Side-chain edits in a minibinder against an Hpt domain

Phe26 of the target, an Hpt domain-containing protein from Rhodocyclales, offers an aromatic ring on a loop beside an otherwise largely helical site.

Target sequence: MPREPAPAPIESAVHFDPAALRHDLFDSTTALFNVLHTVHPWLADIRGQLRGAVDAGDTASIATICHKLRGGLAQLRASAAVDLVRQLEAACKADLNATLASDNSELLELEAELEALSAELAQFLALRStarting binder, 69 residues: MKREWREAIEQFINWLINEDGEFSEDELLAYISFLAFMSGLGPVLRELYKKAKTEKLKKAIEKVLRRIQ

Predicted complex (target, then binder):
């Protein structure tokens, strides 16, 4: 048996930083949960917008959606997602008229991270 | 999904209005800034401004609105 326990699920598997976020909200658990309750459906909506823009081949819309994602993800302290969305945003802005391939590795990596974040938010909200 | 998002925003707004006397200016700015990024910003914050009952809350909303211009 390992002598040191594995890191708590929050630290080892967290796609956002709820402790840092709670601190940003002046240690208010009520504020934290109010924010997370609004973030979870926001993330679901904007993930759908991203997939829709990709399916439509609308690179300019993808860049706009990435810009919105970056702001919201940064406030959440979701640093892995922020890094991925910055990469995709830059790629789209390099040529707004080019169609982003639906199997683009940066896109798929971002979508996987956002899905994991959404699932983690749901699990965190269910603990209450 | 759009209804759930709208309901969550409205609950957050009601909490701010009912508790704003308990918050410092810094707390209000933080809470309003989180609300702003989720709401499509201008129209929701302007409606919050109309409903705000204190100058402290109105001033905090004005600061956030200026930032998002």
């Amino acid at each position: 048996m390992p002598r040191e326990p594995a890191p708590a699920p929050i630290e080892s598997a967290v796609h956002f930083d709820p402790a840092a976020l709670r601190h940003d909200l002046f240690d208010s658990t009520t504020a934290l949960f109010n924010v997370l309750h609004t973030v979870h459906p926001w993330l679901a909506d904007i993930r759908g917008q991203l997939r829709g823009a990709v399916d439509a081949g609308d690179t300019a819309s993808i860049a706009t959606i990435c810009h919105k994602l970056r702001g919201g993800l940064a406030q959440l302290r979701a640093s892995a997602a922020v890094d991925l969305v910055r990469q995709l945003e830059a790629a789209c802005k390099a040529d707004l008229n080019a169609t982003l391939a639906s199997d683009n590795s940066e896109l798929l990596e971002l979508e996987a991270e956002l899905e994991a974040l959404s699932a983690e938010l749901a699990q965190f909200l269910a603990l209450r | 999904m759009k209804r759930e998002w709208r309901e969550a925003i409205e609950q957050f707004i009601n909490w701010l209005i009912n508790e704003d006397g308990e918050f410092s200016e810094d707390e209000l700015l933080a809470y309003i800034s989180f609300l702003a990024f989720m709401s499509g910003l201008g129209p929701v914050l302007r409606e919050l401004y109309k409903k705000a009952k204190t100058e402290k809350l109105k001033k905090a909303i004005e600061k956030v609105l200026r930032r998002i211009q």

The binder meets this site with two helices. Its helix 1 runs along the target from Thr30 to Asp45, while its helix 2 reaches from target Phe26 across Leu21, Leu25 and Val35 to Trp42 and Gln75. Every structure and binding outcome here comes from calculation, not from experiment.

1. Q: What does Trp5→Leu do in binder helix 1? A: It is predicted to stabilize the complex and becomes the incumbent, the best design so far and the base for further edits. The tryptophan lies against target Pro41, Trp42 and Asp45. Leucine keeps the first two, and binder Gln11 gains a hydrogen bond to target His37. A compact hydrophobic side chain may be enough for those two rings while letting the helix settle differently.

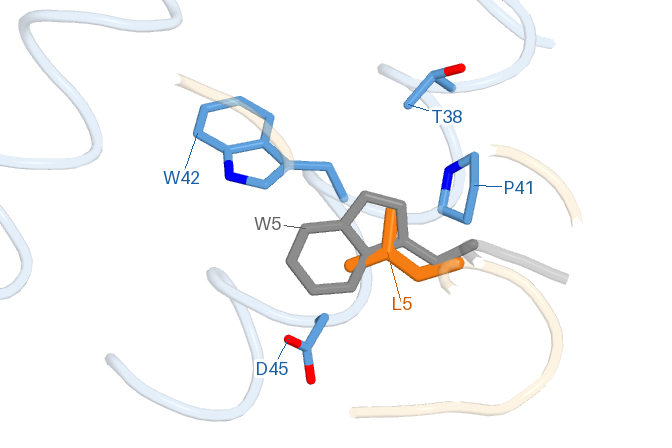
Trp5→Leu near target Thr38, Pro41, Trp42 and Asp45, with the old side chain gray, the new one orange and target residues blue. Dashes in these pictures mark polar contacts in a single prediction; some don't hold up in repeat predictions, and the text doesn't count them.

2. Q: How does Asp26→Trp/Ser33→Thr fare in helix 2? A: The pair is disfavored by the calculation and is dropped. Binder Asp26 rests against target Phe26, whereas the larger tryptophan only grazes it. Position 33 brushes target Gln75 either way. Binder Ala30 and Tyr31 gain contact with Phe26, but the hydrogen bond from binder Gln11 disappears. An aromatic ring placed near another does not necessarily stack on it.

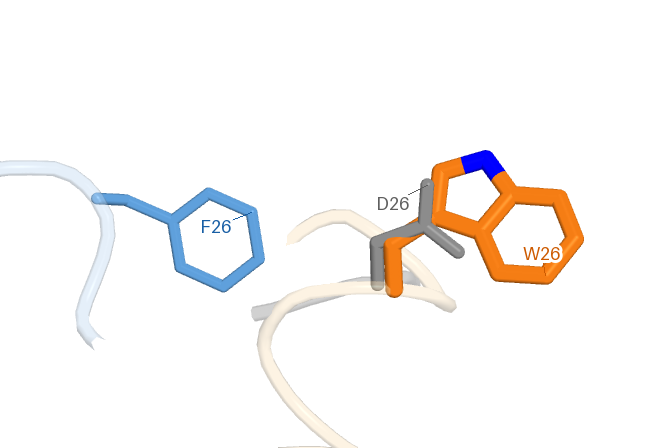
Asp26→Trp beside target Phe26.

3. Q: What follows from Glu4→Ser in helix 1? A: Predicted affinity falls, and the incumbent stays. Both side chains only skim target Pro41, but target His37 loses its contact with binder Ala8 and its hydrogen bond to binder Gln11. Serine favors helices less than glutamate does, so the cost may come through the shape of helix 1.

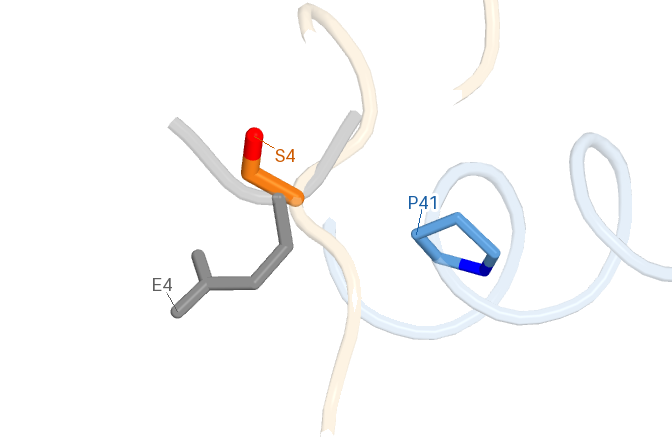
Glu4→Ser beside target Pro41.

4. Q: What happens with Trp15→Glu in helix 1? A: The design is predicted to bind far more weakly and is set aside. The tryptophan covers target Thr30, Ala31 and Asn34; with glutamate, the binder cannot be placed reliably. A broad ring probably shields this patch of small side chains in a way a charged carboxylate cannot.

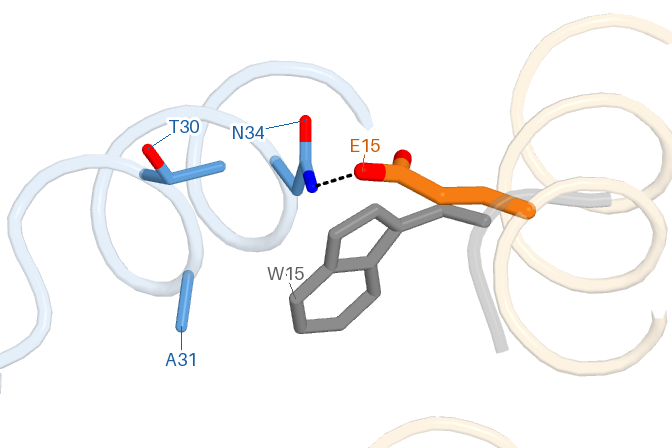
Trp15→Glu with target Thr30, Ala31 and Asn34.

5. Q: What does Asp26→Met do in helix 2? A: It is predicted to destabilize the complex, so aspartate remains. Both side chains lie against target Phe26, and the contacts do not explain the difference.

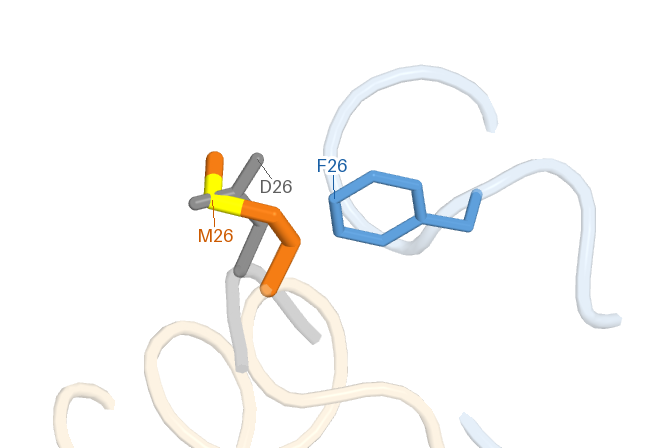
Asp26→Met beside target Phe26.

6. Q: How does Ala30→Val/Phe34→Tyr fare in helix 2? A: Predicted affinity rises, and both edits join the incumbent. Valine settles against target Phe26, which alanine hardly reaches, and binder Tyr31 also gains contact with that ring. Binder Tyr34 keeps the phenylalanine's contacts with target Leu21, Leu25, Val35 and Gln75 and adds a hydrogen bond to the Gln75 backbone. Fuller nonpolar packing and the new bond could each help; this trial does not separate them.

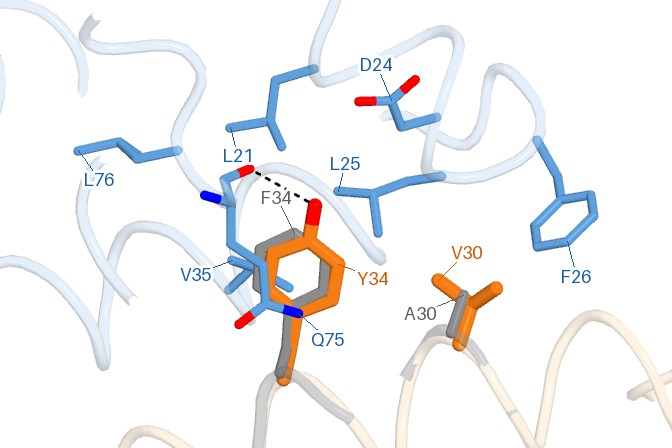
Ala30→Val/Phe34→Tyr among target Leu21, Leu25, Phe26, Val35 and Gln75.

7. Q: What follows from Trp15→Val/Tyr31→Phe, one edit in each helix? A: The calculation strongly disfavors the pair, and neither edit is kept. In the incumbent, Trp15 covers target Thr30, Ala31 and Asn34, while Tyr31 contacts target Leu25, Phe26 and Ala31 and hydrogen-bonds to the Leu25 backbone. The variant yields no trustworthy bound arrangement. Valine offers much less surface and phenylalanine lacks the bonding hydroxyl, so either loss could be responsible.

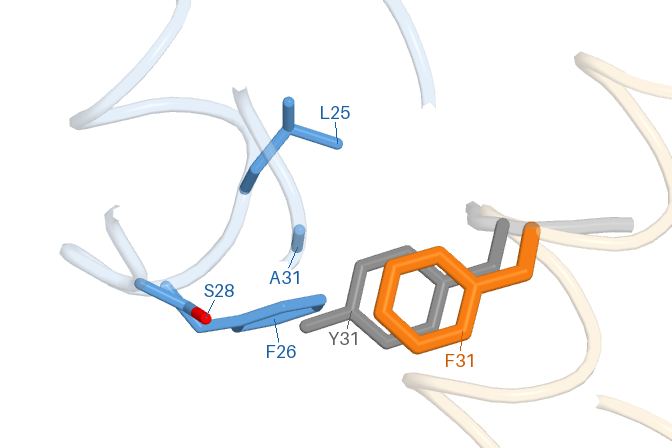
Tyr31→Phe with target Leu25, Phe26, Ser28 and Ala31.

8. Q: What happens with Met38→Phe/Leu41→Ser, in helix 2 and a loop? A: The design is predicted to bind more tightly and becomes the incumbent. Phenylalanine retains methionine's contacts with target Thr38, Val39 and Trp42 and extends to Gly72 and Gln75. Binder position 41 has no lasting contact before or after. The gain comes although binder Leu5 leaves target Trp42, binder Trp15 leaves target Asn34, and the Gln11 hydrogen bond is lost. The ring plausibly fills the space beside the target's glycine, though the loop edit may also contribute.

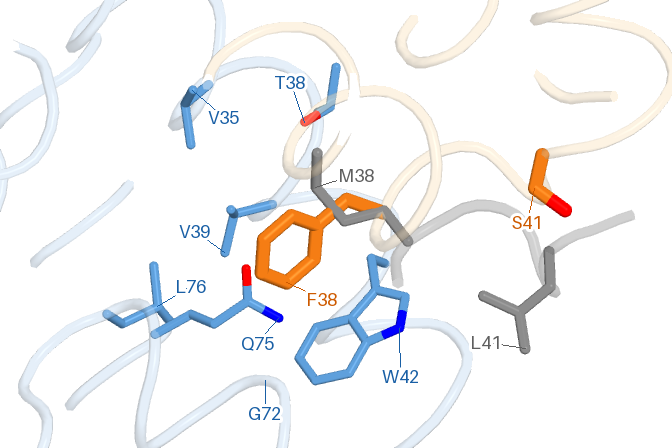
Met38→Phe/Leu41→Ser with target Thr38, Val39, Trp42, Gly72 and Gln75.

9. Q: What does Glu25→Leu/Asp26→Lys do in helix 2? A: Predicted affinity is about the same, and the incumbent stands. Binder position 25 makes no consistent contact in either form. Lysine leans on target Phe26, which aspartate now only brushes, but the added contact and the shift in charge bring no clear net benefit.

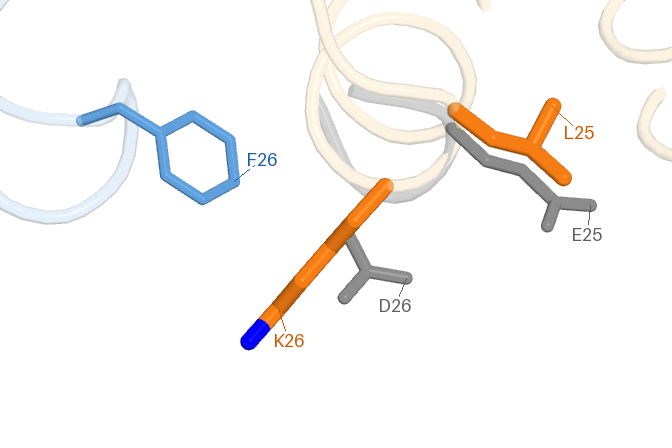
Glu25→Leu/Asp26→Lys with target Phe26.

10. Q: How does Gln11→Ser/Phe23→Ile fare, in helix 1 and a loop? A: The calculation has no clear preference, so the edits are not adopted. Glutamine and serine both just skim target Asn34, and binder position 23 stays out of steady contact. Gln11 has already lost its hydrogen bond, which may be why shortening it costs little.

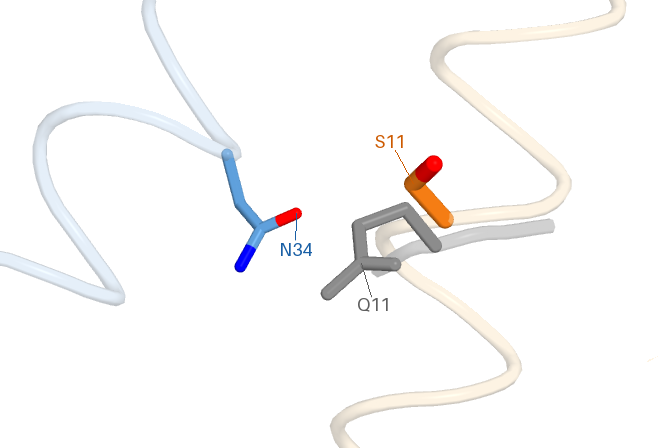
Gln11→Ser beside target Asn34.

11. Q: What follows from Ile9→Val/Gln11→Ser in helix 1? A: The design is predicted to bind about as well, leaving the incumbent in place. Neither side chain at binder position 9 engages the target steadily, and position 11 again only grazes target Asn34. Both appear to tolerate a smaller residue.

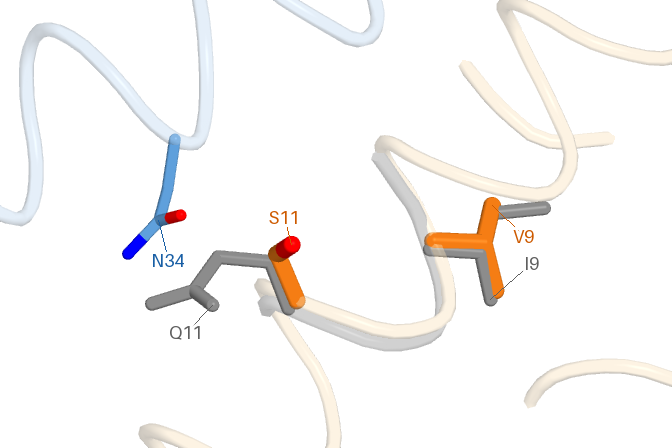
Ile9→Val/Gln11→Ser with target Asn34.

12. Q: What happens with Tyr34→Ala/Phe38→Asn in helix 2? A: Predicted affinity falls sharply, and the pair is discarded. Binder Tyr34 covers target Leu21, Leu25, Val35 and Gln75, and binder Phe38 covers target Thr38, Val39, Trp42, Gly72 and Gln75. Without both rings, no dependable binding position emerges. A methyl group and a small polar amide probably leave this largely hydrophobic surface unfilled.

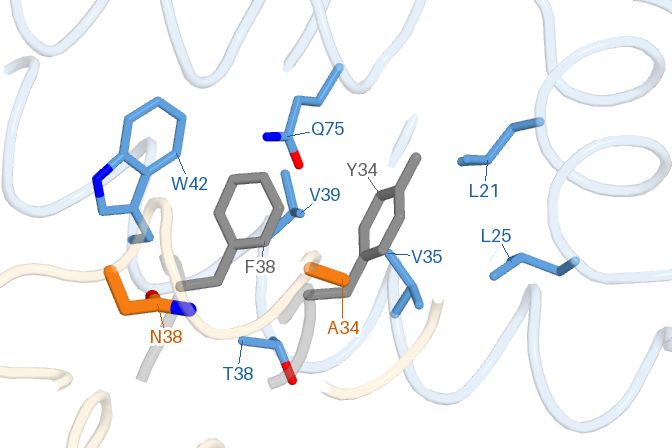
Tyr34→Ala/Phe38→Asn with target Leu21, Leu25, Val35, Val39 and Trp42.

13. Q: What does Glu4→Leu/Tyr31→Met do, one edit in each helix? A: It is predicted to destabilize the complex greatly and is not kept. In the incumbent, Glu4 now hydrogen-bonds to target His40 and rests on Pro41; leucine holds neither. Methionine keeps target Phe26 but gives up tyrosine's contacts with Leu25 and Ala31 and its backbone hydrogen bond. Binder Ala8 also loses target Thr38. Removing polar anchors at both ends of the site is a likely cause, though each edit's share is unknown.

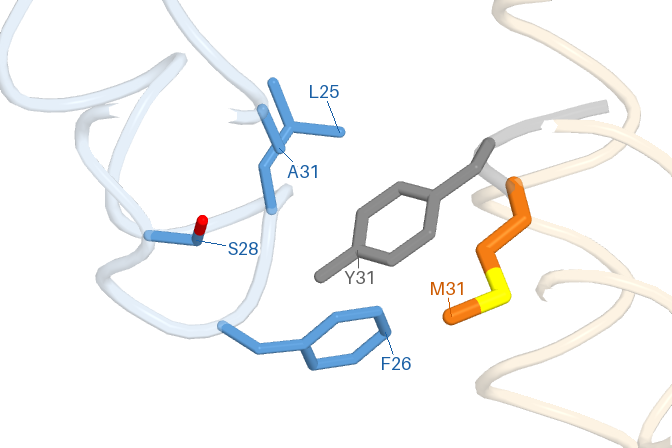
Tyr31→Met with target Leu25, Phe26, Ser28 and Ala31.

14. Q: How does Asp26→Lys fare alone in helix 2? A: Predicted affinity is essentially unchanged, and aspartate stays. Lysine again makes fuller contact with target Phe26, and binder Trp15 regains target Asn34. As in trial 9, more contact at this edge does not translate into a predicted gain.

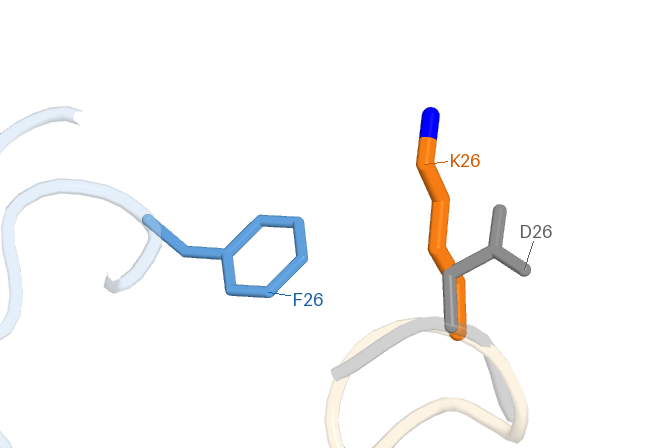
Asp26→Lys beside target Phe26.

15. Q: What follows from Phe12→Tyr/Glu27→Asp, in helices 1 and 2? A: The design is predicted to bind worse, and the incumbent remains. Binder position 12 still meets target Asn34 and Val35, and position 27 still meets target Phe26. Binder Trp15 and Phe37 even gain target Asn34 and Gln75, respectively, so the contacts do not account for the loss. Burying a hydroxyl, or aspartate's poorer fit to a helix, might.

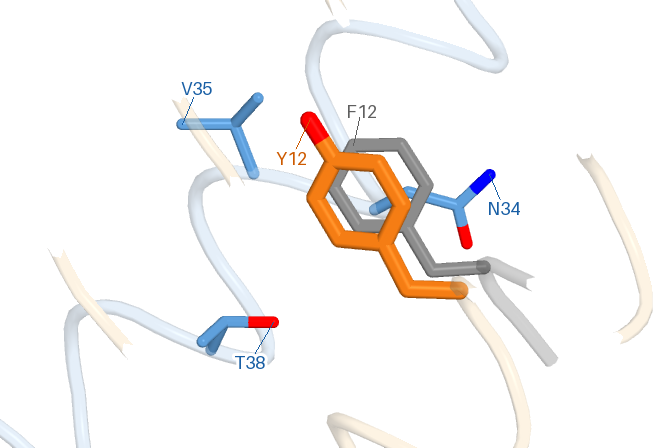
Phe12→Tyr with target Asn34, Val35 and Thr38.

16. Q: What happens with Phe37→Tyr/Phe38→Arg in helix 2? A: The pair is heavily disfavored by the calculation and is dropped. Binder Phe37 lies on target Trp42, Gly71 and Gly72, whereas tyrosine contacts Gln75 instead. Arginine keeps target Thr38 and Trp42 and hydrogen-bonds to Gln75, but loses Val39 and Gly72. The new bond apparently cannot repay the lost packing and the cost of a charge in nonpolar surroundings.

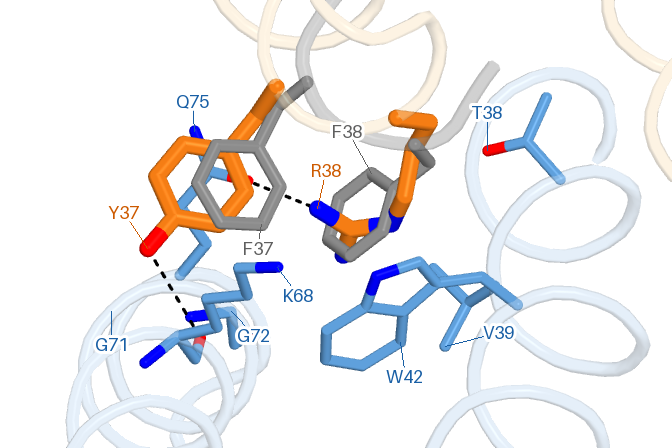
Phe37→Tyr/Phe38→Arg with target Thr38, Val39, Trp42, Gly71, Gly72 and Gln75.

The best design overall comes from trial 8 and carries Trp5→Leu/Ala30→Val/Phe34→Tyr/Met38→Phe/Leu41→Ser. It is predicted to bind far better than the start, and its interface is modelled with confidence.

Final sequence: MKRELREAIEQFINWLINEDGEFSEDELLVYISYLAFFSGSGPVLRELYKKAKTEKLKKAIEKVLRRIQ

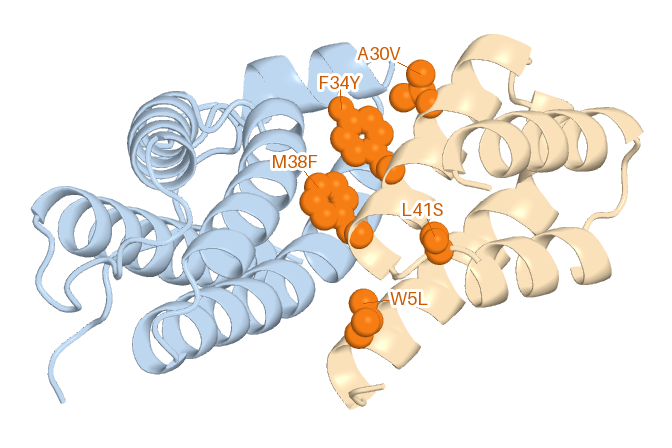
The final complex, with the target pale blue, the binder pale orange and side chains that differ from the start as orange spheres.

The predictions favor an aromatic face on binder helix 2: Tyr34 over target Leu21, Leu25 and Val35, with Phe37 and Phe38 around target Trp42 and Gly72. The Tyr34 hydrogen bond is absent from the final model, so its packing is the steadier feature. At the target's Phe26 loop, they favor a compact hydrophobic residue such as binder Val30 next to Tyr31, which bonds to the target's Leu25 backbone.

On binder helix 1, the favored design has Trp15 over target Thr30 and Ala31, Phe12 on target Asn34 and Val35, a small Ala8 against target His37 and Thr38, Leu5 on target Pro41, and Glu4 bonding to target His40. The calculations disfavor designs that trade the rings at binder positions 15, 34 and 38 for small or charged residues, or that remove the hydrogen-bonding groups at 4 and 31. At binder position 26, aspartate and lysine serve about equally, while the bulky hydrophobic tryptophan and methionine appear only in designs predicted to bind worse.